Mutations in a nanobody directed at an F5/8 type C domain

The target was an F5/8 type C domain-containing protein from Myida.

Target sequence: MYDLAGKGGGASIVLATSNDQRHPPENMLDGSDDTFWSSTGLFPQEFILSFGNTADVQKVSITGYNIRHLQIEKSTSPDASSFEPVTEKDIPQTDGQLQVQDIDVRTKASYLRFVVDAGYDHFIAIYKLNVSGNA

Starting nanobody, numbered sequentially: QVQLQESGGGLVQAGGSLRLSCAASGNPSGIALMGWYRQAPGKEREFVAAILDNGNASYADSVKGRFTISRDNAKNTVYLQMNSLKPEDTAVYYCASIVTDYWGQGTQVTVSS

Modelled complex:
């Protein structure tokens, strides 16, 4: 069991609906506590995480800001297509502080698709994404 | 890390306006998402507003339409324009770096009826 999205995991962000040069989606995977990916437009905001190979995913941990509703989908296709729902979560408001959420996913996946379809205001940010499992 | 200094507080009549300033310094990531919080006597500190370095802003429901957060990235300064002030806005107002949890010393705002 190790972090599939961390150092040595081989994961990457292969699609994101927002790409501000100062806050690119790769910031979610760099291990830093103070870098982030941020939305630049309207909801929904989404991104796709690739593991490179099919992995046994157990848990996703998200450190974010202003996220209200999150959907997670998975795919085992070679081309990041044919996504199926896995879970969804209403994330509690933290009164202007960072949110930390652990989400049981427990699925096989080559890709995870994250869809934030609602926030607590106009923008969201995601500082870290950790994914525990086995490759 | 991050250093923050608030200014612009004071005494004002209900219905009046004040503009708070927060001079910030530190690494760019630490000041990219900045906020204002307030604490009234005998109450817990509460969120007021936050602003991202691209200008996107977030507000507590109690201040929407009355308060405006803004920033000048060239000066690394965050502002809180407070209009239509009410006695319940009386508090010490704190500037904060949200990700690092660093806070300024606070500036007193007192709204008299």
């Amino acid at each position: 069991m190790y972090d599939l999205a961390g150092k040595g995991g081989g994961a990457s962000i292969v699609l994101a609906t927002s790409n501000d040069q100062r806050h690119p989606p790769e910031n979610m995977l760099d291990g830093s506590d103070d870098t982030f990916w941020s939305s630049t437009g309207l909801f929904p905001q989404e991104f796709i995480l690739s593991f490179g190979n099919t992995a046994d995913v157990q848990k996703v941990s998200i450190t974010g800001y202003n996220i209200r509703h999150l959907q997670i989908e998975k795919s085992t296709s070679p081309d990041a297509s044919s996504f199926e729902p896995v879970t969804e979560k209403d994330i509690p408001q933290t009164d202007g502080q960072l949110q930390v959420q652990d989400i049981d996913v427990r699925t096989k996946a080559s890709y995870l698709r994250f869809v934030v379809d609602a926030g607590y205001d106009h923008f969201i940010a995601i500082y870290k994404l950790n994914v525990s499992g086995n490759a | 890390q991050v250093q923050l200094q608030e200014s612009g507080g004071g005494l004002v009549q209900a219905g009046g306006s004040l503009r708070l300033s927060c001079a910030a310094s530190g690494n760019p990531s630490g000041i990219a998402l900045m906020g204002w919080y307030r604490q009234a006597p005998g109450k817990e500190r509460e969120f007021v507003a936050a602003i991202l370095d691209n200008g996107n802003a977030s507000y507590a429901d109690s201040v929407k339409g009355r308060f405006t957060i803004s920033r000048d990235n060239a000066k690394n300064t965050v502002y809180l324009q407070m209009n239509s002030l009410k006695p319940e806005d009386t508090a010490v107002y704190y500037c904060a770096s949200i990700v690092t949890d660093y806070w300024g010393q606070g500036t007193q705002v007192t709204v008299s009826s």

All structures and outcomes here were predicted by a model, not measured, and real binding may differ.

Round 1 introduced A32L in the nanobody's CDR1 and I98L in CDR3. A32 had rested on target F36, and I98 on target Y65. The pair was predicted to destabilize the complex severely, leaving the starting design as the current lead. No reliable binding mode emerged; leucine may have crowded F36 or fitted Y65 less well than isoleucine.

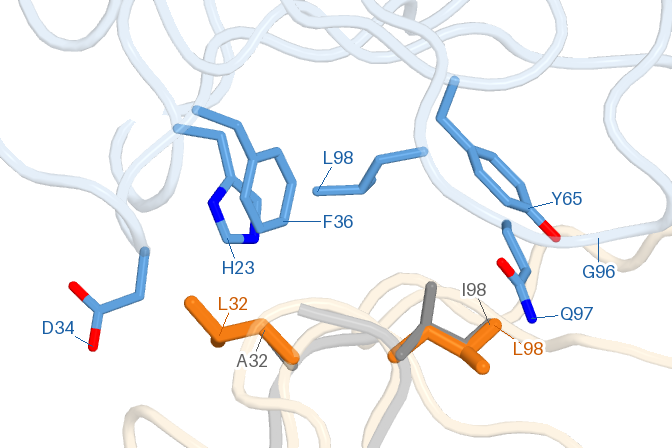
A32L and I98L overlaid on the earlier pose near target F36 and Y65, with old side chains gray, new ones orange and target residues blue. In every panel, a dashed line is a polar contact in that particular model; the discussion ignores those that don't recur across predictions.

Round 2 combined S58D in CDR2 with T100S in CDR3. S58 had hydrogen-bonded to target D121 and touched F123, while T100 had no steady partner. The variant came out ahead in the prediction and became the current lead. D58 hydrogen-bonded to target Y65, N66 and the H122 backbone, and S100 to target D34. These bonds probably outweighed any repulsion from binder D58 and D53 lying near target D121 and D20, respectively.

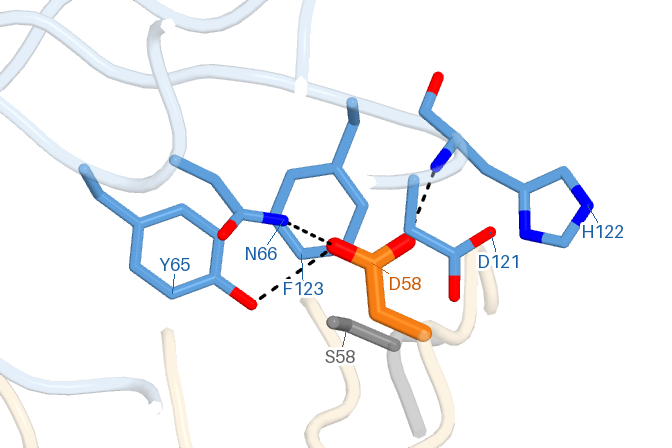
S58D among target Y65, N66, D121, H122 and F123.

In round 3, S29W replaced a CDR1 serine lying against target D34, and I98L again altered the contact with target Y65. The prediction put this variant far behind. Its placement was uncertain. Tryptophan may have been too bulky, although the recurrence of I98L also cast suspicion on that mutation.

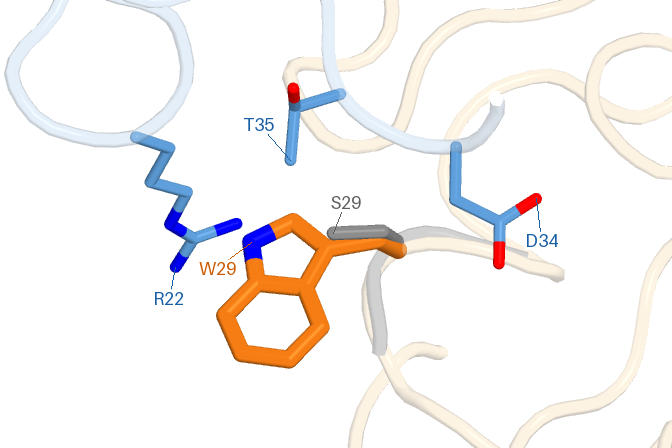
S29W overlaid on the earlier pose near target R22, D34 and T35.

Round 4 tested D53E and V99I. D53 in CDR2 had formed a salt bridge with target R22 and a hydrogen bond with H23; V99 in CDR3 had touched target D34 and Y127. Strong destabilization was predicted, with no dependable pose. Each mutation added just one carbon, suggesting little spare room at one or both sites.

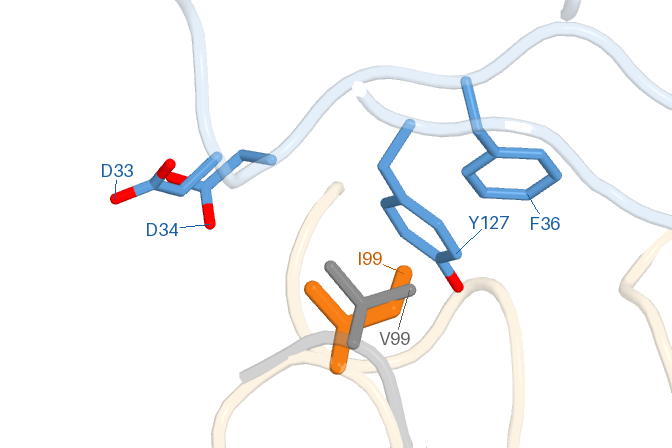
V99I beside target D33, D34, F36 and Y127.

Round 5 paired L33F with V99A. L33 in CDR1 had sat against target F36, Y65 and F123, and V99 against target D34 and Y127. Together they were predicted to stabilize the complex, and both were carried forward. F33 kept the same partners, A99 retained only Y127, and CDR2 lost backbone-mediated hydrogen bonds with target D121 and H122. Aromatic packing by F33 or reduced crowding at position 99 may have compensated.

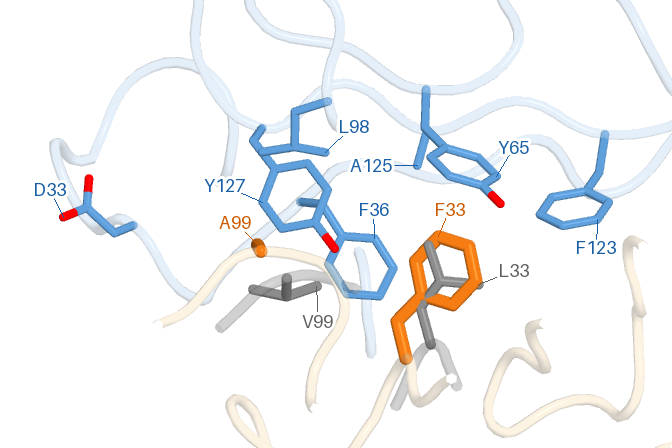
L33F and V99A with target F36, Y65, F123 and Y127.

Round 6 made S29R, beside target D34, and D58L, whose aspartate had hydrogen-bonded to target Y65 and touched F123. The variant fell far behind in the prediction and could not be placed reliably. Losing the Y65 bond, or accommodating a long arginine, may have cost more than the apparently better charge match offered.

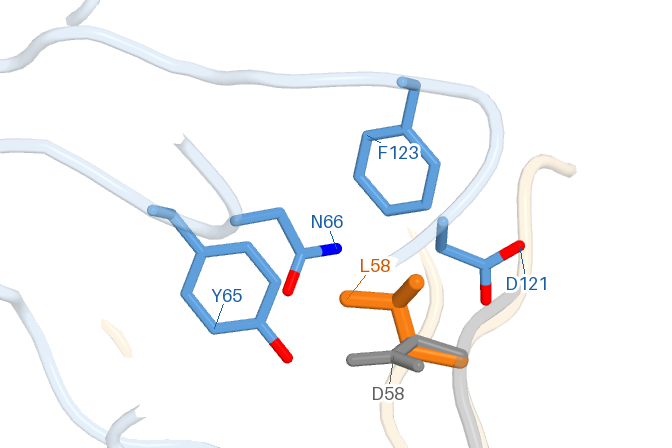
D58L overlaid on the earlier pose near target Y65, N66, D121 and F123.

A32V and F33Q followed in round 7. Both original residues had contacted target F36, with F33 also reaching Y65 and F123. The mutations were predicted to destabilize the complex greatly. No clear pose remained, plausibly because polar glutamine suited the aromatic patch poorly or valine needed more space than alanine.

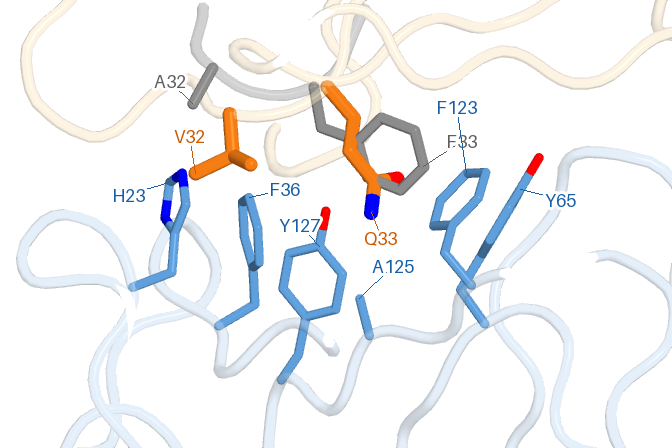
F33Q and A32V overlaid on the earlier pose near target F36, Y65 and F123.

Round 8 brought L52I and A99G. L52 in CDR2 had leaned on target F36 and F123, and A99 on target Y127. This design came out ahead in the prediction and took over as the current lead. I52 kept the same partners, whereas G99 only grazed the target. Elsewhere, binder N54 gained a hydrogen bond to target D20, D58 settled against target Y65, and D53 shifted its packing from target H23 to R22. The loops may have seated better, though neither mutation could be credited alone.

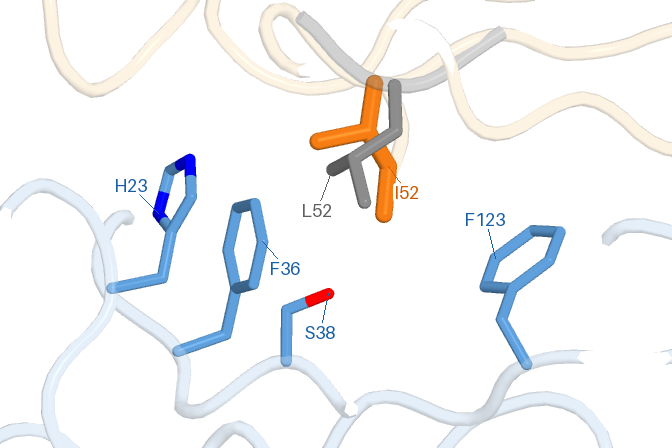
L52I beside target H23, F36, S38 and F123.

In round 9, N27H changed a CDR1 residue hydrogen-bonded to target D34, and A57M a CDR2 residue that skimmed target H122 and F123. The variant came out far behind, without a trustworthy predicted pose. Histidine may have missed the D34 bond, or methionine may have lacked room.

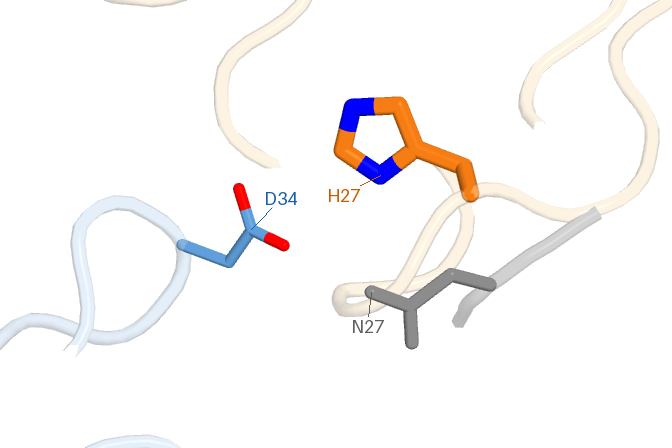
N27H overlaid on the earlier pose beside target D34.

Round 10 combined N27W, at the same D34 contact, with N56F in CDR2. N56 had hydrogen-bonded to target H122 and the S39 backbone while touching F123. Marked destabilization was predicted, and the binding mode was unresolved. Large aromatic rings probably could not reproduce the asparagines' hydrogen bonds.

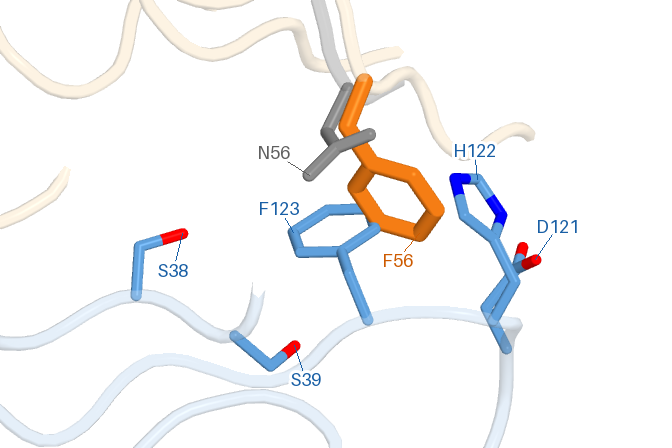
N56F overlaid on the earlier pose near target S39, H122 and F123.

Round 11 tested Y59A and S100G. Y59 in CDR2 had only brushed target D121, while S100 had hydrogen-bonded to target D34. In the prediction, the pair landed far behind the current lead, with no settled placement. Glycine removed the hydroxyl available to D34; the sparse contacts of Y59 did not explain any part it played.

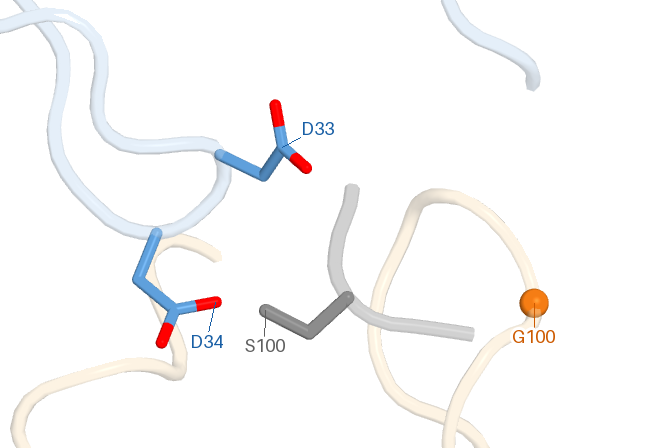
S100G overlaid on the earlier pose near target D33 and D34.

Round 12 introduced F33R and N56G. F33 had nestled among target F36, Y65, F123 and Y127, and N56 had bonded to target S39 and H122. The complex was predicted to be greatly destabilized, and its geometry was uncertain. Arginine may have buried a charge among aromatic rings, while glycine offered no side chain for hydrogen bonding.

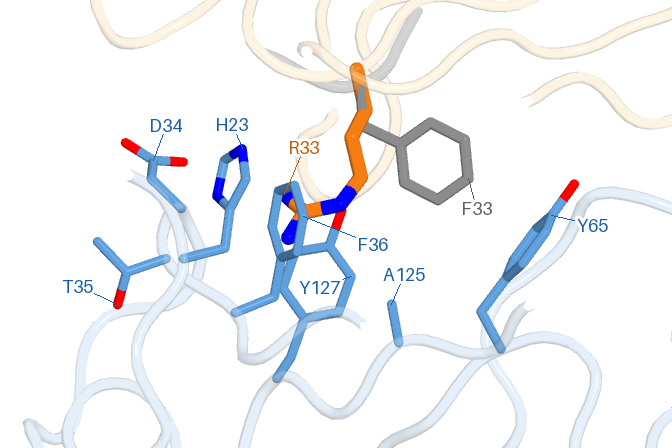
F33R overlaid on the earlier pose near target F36, Y65 and Y127.

Round 13 applied I52H and D58I. I52 had contacted target F36 and F123, and D58 had hydrogen-bonded to target Y65 and N66. The prediction left this variant far behind and gave no convincing pose. Making a hydrophobic contact polar and a polar contact hydrophobic probably mismatched one or both sites.

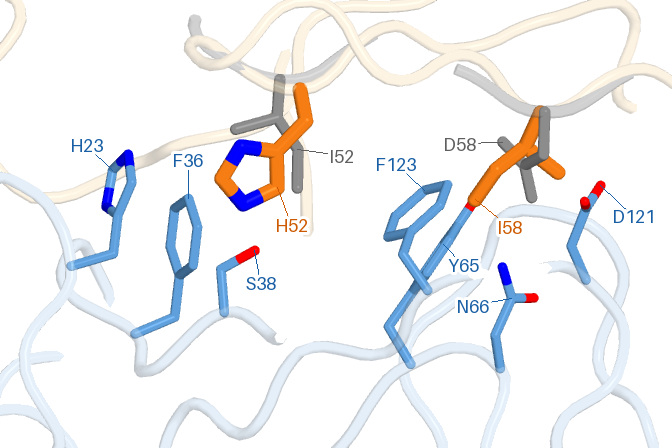
D58I and I52H overlaid on the earlier pose near target F36, Y65, N66 and F123.

In round 14, D53G altered the residue contacting target R22 and H23, and N56D the one bonded to target S39 and H122. They were predicted to destabilize the complex sharply. With no reliable pose, the cause was uncertain, but glycine lacked the carboxylate, and aspartate could not replace asparagine as a hydrogen-bond donor.

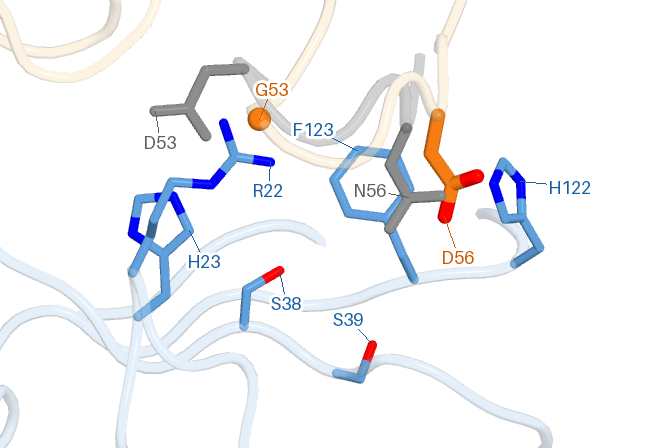
N56D and D53G overlaid on the earlier pose near target R22, H23, S39 and H122.

Round 15 joined D53Q with S100H, replacing residues hydrogen-bonded to target H23 and D34, respectively. This variant came out far behind in the prediction, its orientation undetermined. Glutamine removed a negative charge near target R22, which may have mattered, and histidine may have been too large beside D34.

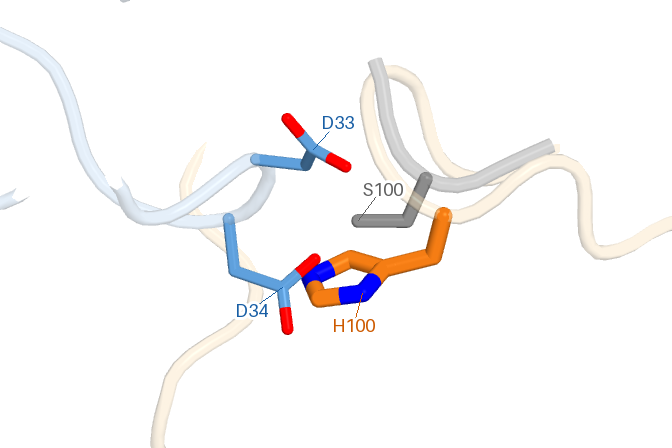
S100H overlaid on the earlier pose near target D33 and D34.

The best design was that of round 8, carrying L33F, L52I, S58D, V99G and T100S. It came out far ahead of the starting nanobody, with a confidently predicted interface.

Its sequence: QVQLQESGGGLVQAGGSLRLSCAASGNPSGIAFMGWYRQAPGKEREFVAAIIDNGNADYADSVKGRFTISRDNAKNTVYLQMNSLKPEDTAVYYCASIGSDYWGQGTQVTVSS

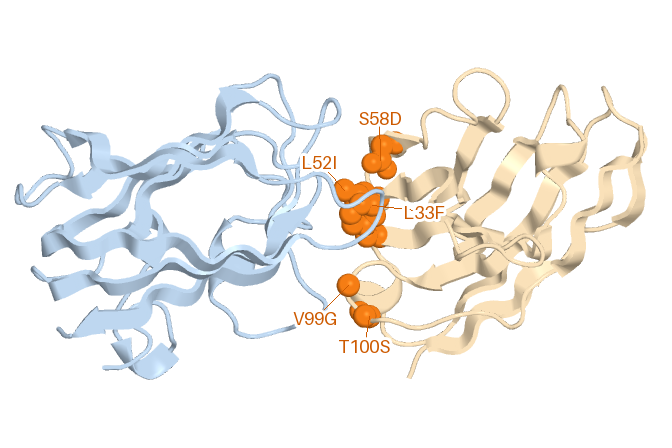
The whole final complex, with the target pale blue, the binder pale orange and side chains differing from the start as orange spheres.

Because mutations came in pairs, individual preferences remained inferences. The predictions favored a hydrophobic center of binder A32, F33, I52 and I98 against target F36, Y65, F123 and Y127, with a small residue at 99. Around it, they favored short polar side chains: N27, S29 and S100 at target D34, D53 at target R22 and H23, N56 at target S39 and H122, and D58 at target Y65 and N66. Framework Y37 and F47 contacted target G96 but were never varied. The predictions disfavored variants that put polar or charged groups in the center, enlarged the small contact residues, or removed the surrounding hydrogen-bonding groups.